The target was small ribosomal subunit protein uS17, from the PVC group.

Target sequence: MSQVPVEEKPTPERILRKERVGRVVSAKMDKTVVVLVERRVPHPRYKKIVTKRKRLYAHNEGNRAKEGDWVKVRETRPLSRLKRWEVVEILRKEEPRIEEVTP

Starting nanobody, numbered sequentially along the chain: QVQLQESGGGLVQPGGSLRLSCTASESLYNFFYIGWYRQISGKERELVARIFIRFGTTDYSDSVKGRFTITRDNTKNTVYLQMNSLKRGDTAVYYCNALLTKDYPARDIWGQGTQVTVSS

Predicted starting complex, target first:
């Protein structure tokens, strides 16, 4: 939806395509990642802010995104029944951690 | 409408310092990241520094590491870019940028830009 509706730039999917940011929580599937998206919203009955979480399935071209990465995903036409998103940018790769898993 | 207002740009000699400010019209907690890009004449915009609000961590381009420091003041909804040891190559228009995730869809917000000129 540009300043001149539909007639010159009919790309409704591109203009209306939602983007989300989240962390890859699973990269076990080929070319598909599960991305956990969080948002903070006011609780409908309380004054405090609460965190809502949702898992999205996103196309991971070339398996570039890995578990632990933060990614930006964009809504796309359904690639399967669950996969309606695609990874468009890796915002932050998982940082190396000091050895936290020593028996 | 969410707005970002930059200030603090100007003319400075090589080796000098400037501090840029970016004030958001909403709480910084509504952003996933907020920070600075710059556009050197004839080049594409490039990341300078940004804060990932949720994590409190920062990301710097290699060209500014050790010279620039990004900080924030959540009570004033403002982030600062302290630029030290400025070089002629730092001359650019500096833009405040933030990723708004309070509402869906997530979207990038850009300021109007402020000119920084490093010249003797």
């Amino acid at each position: 939806m540009s300043q001149v509706p539909v007639e010159e730039k009919p790309t409704p999917e591109r203009i209306l395509r939602k983007e989300r940011v989240g962390r890859v929580v699973s990269a076990k599937m080929d070319k598909t990642v599960v991305v956990l998206v969080e948002r903070r919203v006011p609780h409908p009955r309380y004054k405090k802010i609460v965190t809502k979480r949702k898992r999205l399935y996103a196309h991971n071209e070339g398996n570039r995104a890995k578990e632990g990465d933060w990614v930006k995903v964009r809504e796309t036409r359904p690639l399967s029944r669950l996969k309606r998103w695609e990874v468009v940018e890796i915002l932050r790769k998982e940082e190396p951690r000091i050895e936290e898993v020593t028996p | 409408q969410v707005q970002l207002q930059e200030s603090g740009g100007g003319l400075v000699q090589p080796g000098g310092s400037l501090r840029l400010s970016c004030t958001a019209s909403e709480s910084l907690y509504n952003f996933f990241y907020i920070g600075w890009y710059r556009q050197i004449s004839g080049k594409e915009r490039e990341l300078v520094a940004r804060i990932f609000i949720r994590f409190g961590t920062t990301d710097y381009s290699d060209s500014v590491k050790g010279r620039f420091t990004i900080t924030r003041d959540n009570t004033k909804n403002t982030v600062y870019l302290q630029m030290n040891s400025l070089k002629r190559g730092d001359t650019a228009v500096y833009y405040c940028n933030a990723l708004l995730t309070k509402d869906y869809p997530a979207r990038d917000i850009w300021g109007q830009g402020t000119q920084v000129t490093v010249s003797s």

Every structure and every effect on binding here was computed, not measured, and reflects how a prediction model judged the interface.

We began with Y33D/Y104D, in CDR1 and CDR3 of the nanobody, and this candidate underperformed in silico. Neither it nor the start could be placed reliably on the target, so no contacts explained the difference. The start remained the reference, our best design so far.

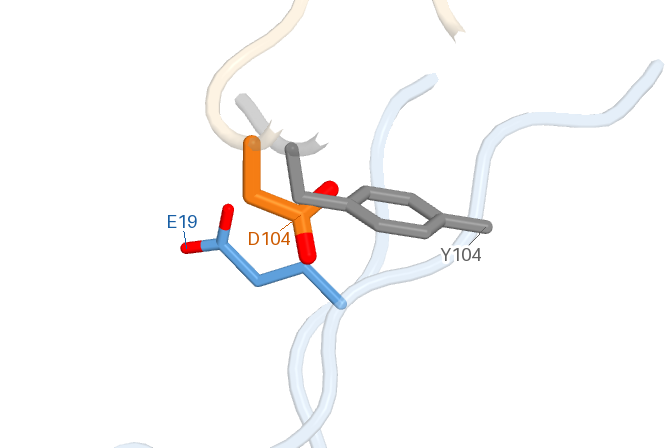
Y104D near target E19, with the old binder overlaid on the new pose; in close-ups the old side chain is gray, the new one orange and the target blue. Throughout, dashed lines are the polar contacts of just the one model drawn; some don't hold up in repeat predictions, and the text doesn't count them.

Next came Y104G, which scored above the start and became the reference. The nanobody now had a credible position, with G104 just brushing target E19, R20 and R39. Glycine has no side chain to offer, so the benefit may have come from removing an awkwardly placed ring or letting CDR3 bend.

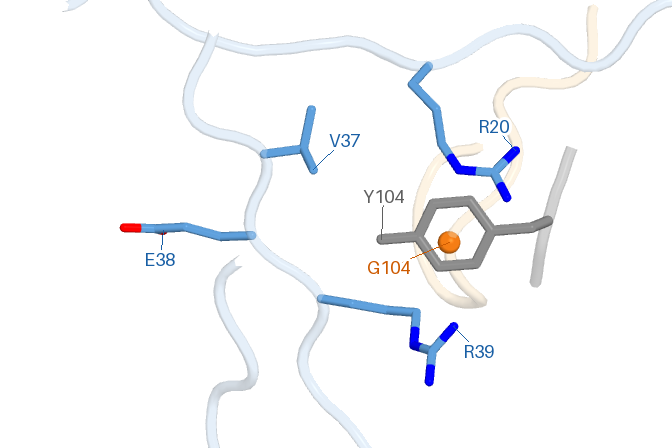
Y104G with target R20, V37, E38 and R39.

T57I/L99R, in CDR2 and CDR3, was predicted to bind far worse. T57 had grazed target R92 and E95, while L99 had rested against target K72; after the replacements, the placement became uncertain. An arginine beside that lysine could have been repelled, but we could not separate its effect from the isoleucine's.

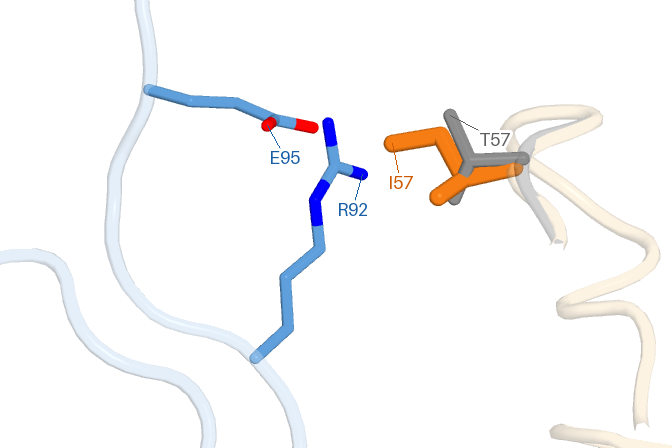
T57I near target R92 and E95, overlaid on the earlier design's pose.

With P105D/A106R, both in CDR3, predicted binding was weaker. P105 had lightly touched target E19 and R20. A106 had lain against both, its backbone hydrogen-bonded to that of E19 in the target's strand. The candidate had no dependable pose, perhaps because a long, positive side chain fitted poorly beside target R20, though either replacement could have contributed.

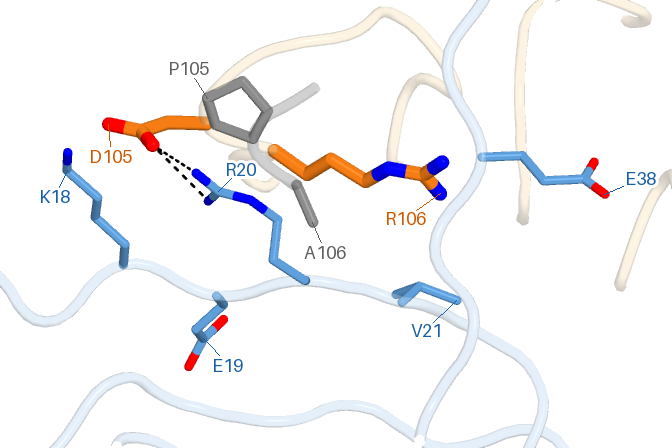
P105D/A106R with target K18, E19, R20, V21 and E38.

We then came to T57D, which outperformed the reference in silico and took its place. Where threonine had made only glancing contacts, aspartate formed a salt bridge with target R92. That charge pairing probably outweighed the accompanying loss of contact between nanobody R54 and target W70.

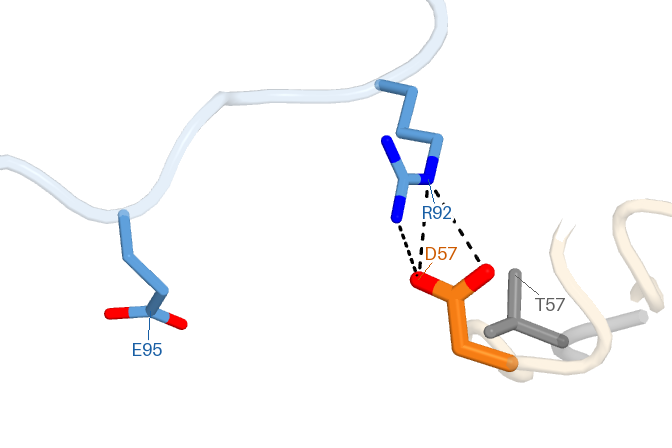
T57D with target R92 and E95.

A106K scored far below the new reference. The model could no longer position the nanobody with confidence, so the alanine's backbone hydrogen bond and snug fit against target E19 and R20 were no longer supported. Lysine and arginine had now both appeared here in losing candidates, suggesting little room for length or positive charge where the backbones met.

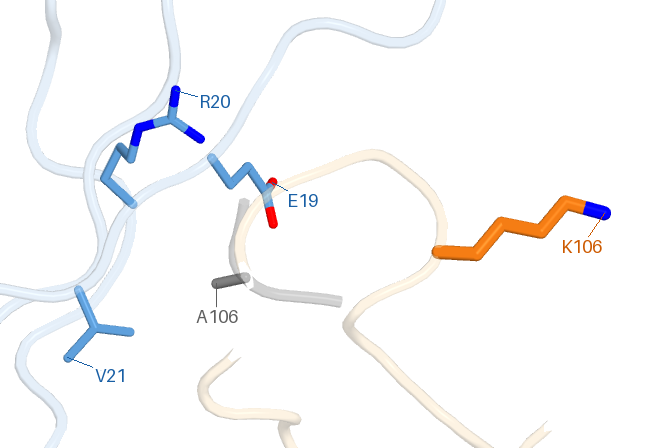
A106K near target E19, R20 and V21, overlaid on the earlier design's pose.

P105D on its own scored about level with the reference and was not kept. Proline had leaned on target R20, whereas aspartate formed a salt bridge with it and a hydrogen bond to the backbone of target E19. The backbone of nanobody G104 also bonded to R20. These gains may have been offset by losing proline's rigidity. The result also pointed to A106R as the likelier liability in the earlier pair.

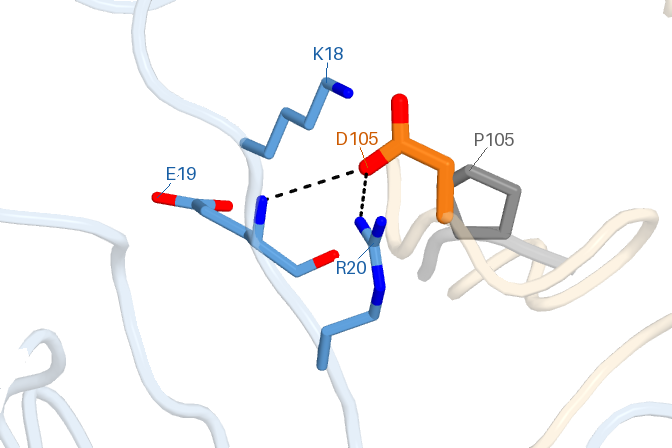
P105D with target K18, E19 and R20.

The CDR3 pair D103G/G104W was far inferior by the score. D103 had held no steady contact and G104 had only skimmed target R20, yet the candidate lacked a trustworthy pose. The old contacts did not explain so large a drop.

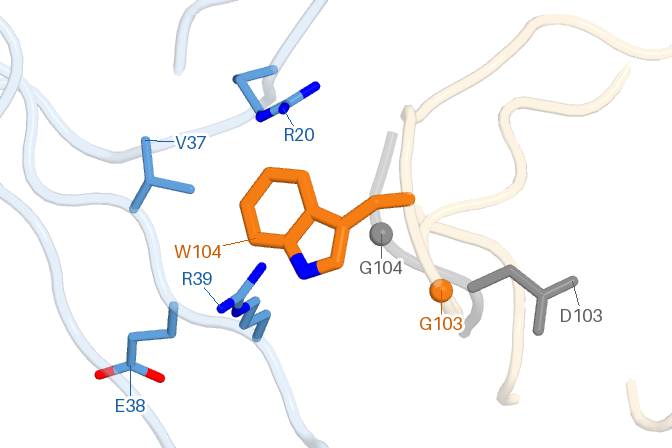
D103G/G104W with target R20, V37, E38 and R39.

G104W/P105D was predicted to bind better and became the reference. Where glycine had hardly reached the target, tryptophan spread across V37, E38, R39, K52, R53 and K54 on its strands. Such long charged side chains have hydrocarbon stretches that can cradle a broad ring. D105 replaced proline's contact with a salt bridge to target R20 and also touched K18 in a target loop. Nanobody D103 gained a salt bridge to target R39, while A106 lost its packing against target E19.

Since aspartate alone had been neutral, and tryptophan had appeared in a losing candidate with proline beside it, the two replacements plausibly worked together.

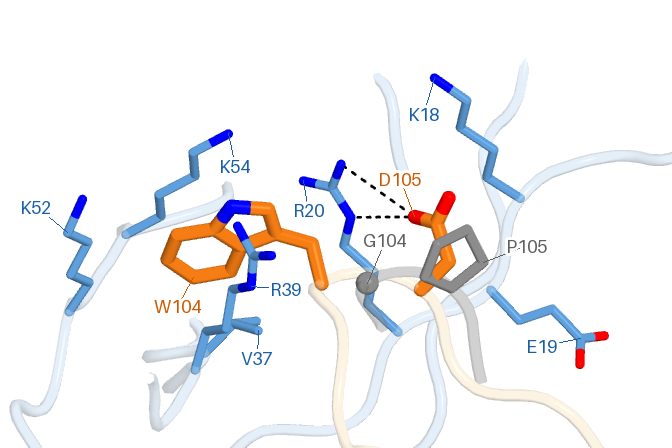
G104W/P105D with target K18, E19, R20, V37, R39, K52 and K54, the old binder overlaid on the new pose.

At the same positions, W104F/D105N underperformed in silico. Phenylalanine lay against target R20, V37, E38 and R39 but no longer reached K52, R53 or K54. Asparagine gave up the K18 contact and made a hydrogen bond to R20 in place of the salt bridge. Nanobody A106 regained its packing against target E19, but the smaller ring, the missing charge or both apparently cost more.

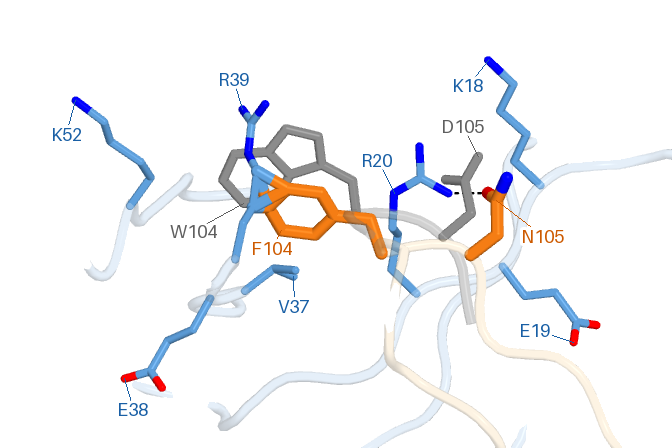
W104F/D105N with target K18, E19, R20, V37, E38, R39 and K52.

For L99S, predicted binding was much weaker. In the reference, this CDR3 leucine sat against target V21 and K72; with serine, the model found no convincing placement. A short polar side chain presumably could not cover the valine and the lysine's hydrocarbon stem.

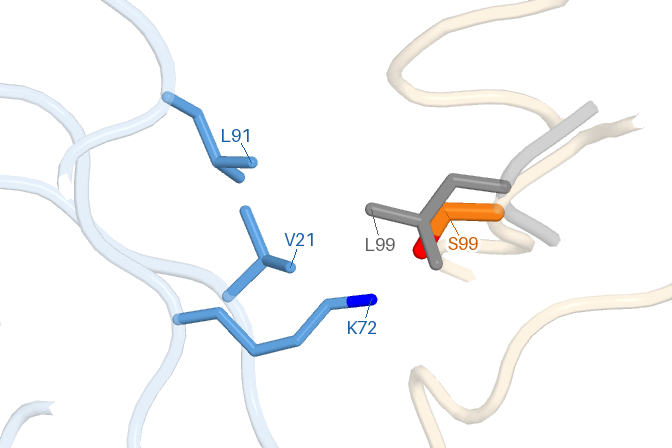
L99S with target V21, K72 and L91.

L99I/D105P also scored far below the reference, and its pose was unreliable. Isoleucine kept the hydrophobic character but branches closer to the backbone, which might have spoiled the fit against target V21 and K72. Proline removed the charge that had paired with target R20 and again stood beside W104. Either replacement could have been responsible.

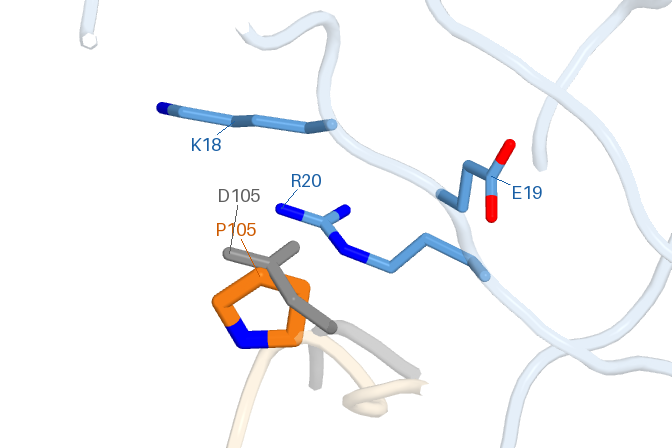
D105P with target K18, E19 and R20.

D103G left predicted binding essentially unchanged, so the aspartate stayed. The salt bridge to target R39 gave way to a faint touch, and nanobody T101 lost contact with target V21. That bridge therefore seemed dispensable. With G103 tolerated here, the earlier result for D103G/G104W looked more like a poor match between W104 and P105.

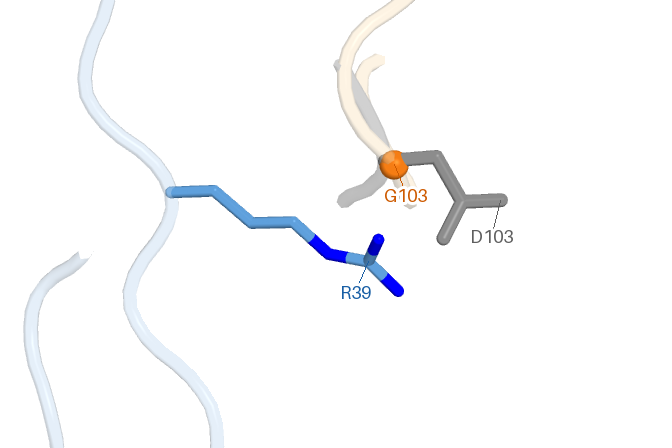
D103G with target R39.

T58A, in CDR2, scored about the same as the reference and was not adopted. Neither threonine nor alanine made a lasting contact with the target, consistent with a position outside the interface.

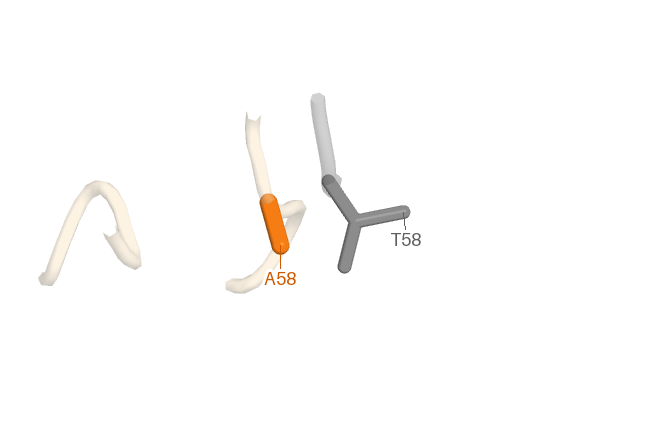
T58A, with no target residue close enough to be drawn.

The combination T58A/T101L was superior by the score, and both replacements passed into the reference. A58 again made no steady contact, and given its neutral result alone, the CDR3 leucine was the likely contributor. Like threonine, it rested on target V21, but it offered a larger, wholly nonpolar surface. Nearby, nanobody D103 gained packing against target R39, and W104 against target R20, as though the loop had settled more closely.

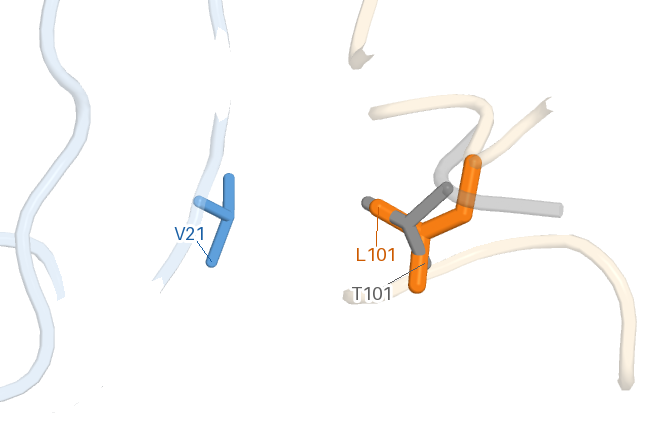
T101L with target V21.

L99Q was predicted to bind far worse. Glutamine still touched target V21 and traded leucine's packing against target K72 for a hydrogen bond. However, the pose shifted, and packing was lost between nanobody R54 and target W70, and between nanobody D103 and target R39. The hydrogen bond seemed a poor substitute for leucine's nonpolar fit.

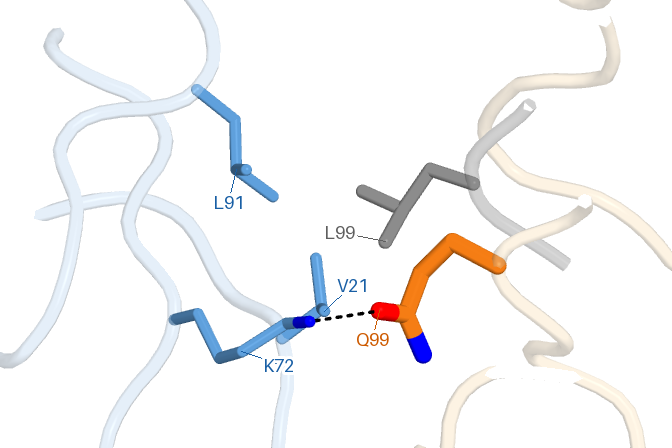
L99Q with target V21, K72 and L91.

F55I/L101M, in CDR2 and CDR3, scored below the reference. Isoleucine met target W70 and R92 just as phenylalanine had, and methionine met target V21 just as leucine had, so the contact partners did not explain the decline. A flat ring may have suited tryptophan and arginine better, or methionine may have been too flexible; the pair could not tell us which.

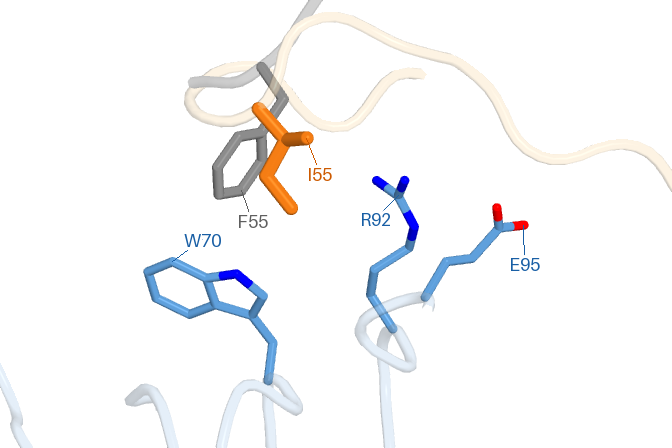
F55I with target W70, R92 and E95.

The best design overall was therefore the one reached with T58A/T101L, carrying T57D/T58A/T101L/Y104W/P105D relative to the start. It scored far above the starting nanobody, and its interface was predicted with confidence.

Final nanobody: QVQLQESGGGLVQPGGSLRLSCTASESLYNFFYIGWYRQISGKERELVARIFIRFGDADYSDSVKGRFTITRDNTKNTVYLQMNSLKRGDTAVYYCNALLLKDWDARDIWGQGTQVTVSS

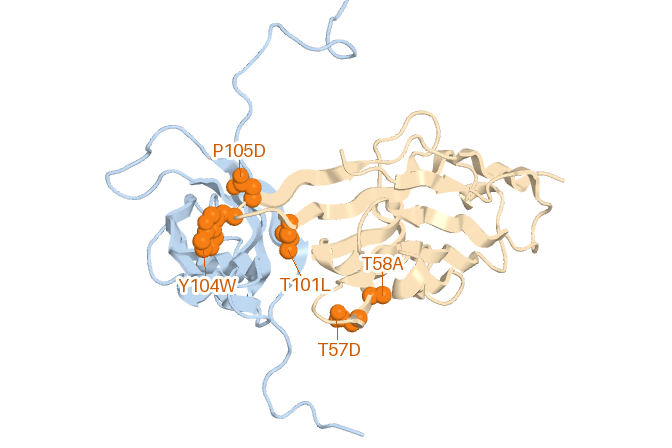
The whole final complex, with the target pale blue, the binder pale orange and side chains that differ from the start as orange spheres.

So what did this target want? The predictions favored nonpolar contact with its strands, surrounded by complementary charges. In CDR3, that meant leucines at 99 and 101 against target V21, with L99 also meeting K72. It meant a broad tryptophan at 104 over target R20, V37 to R39 and K52 to K54, accompanied by an aspartate at 105 for target R20. It also meant a small alanine at 106, where the backbone bonded to target E19.

In CDR2, the predictions favored an aspartate at 57 for target R92 and, less certainly, an aromatic ring at 55 against target W70 and R92. Nanobody F32, Y33 and F52 covered target L91, while nanobody R50, R54 and D108 paired with target E89, E38 and K72, respectively, although none of these was tested alone. Positions 58 and 103 tolerated smaller residues.

The predictions argued against polar side chains at 99, long positive ones at 106 and, more tentatively, a bulky ring at 104 with proline still at 105. Extra hydrogen bonds and salt bridges did not by themselves ensure stronger predicted binding; they appeared to help most when the packing around them held.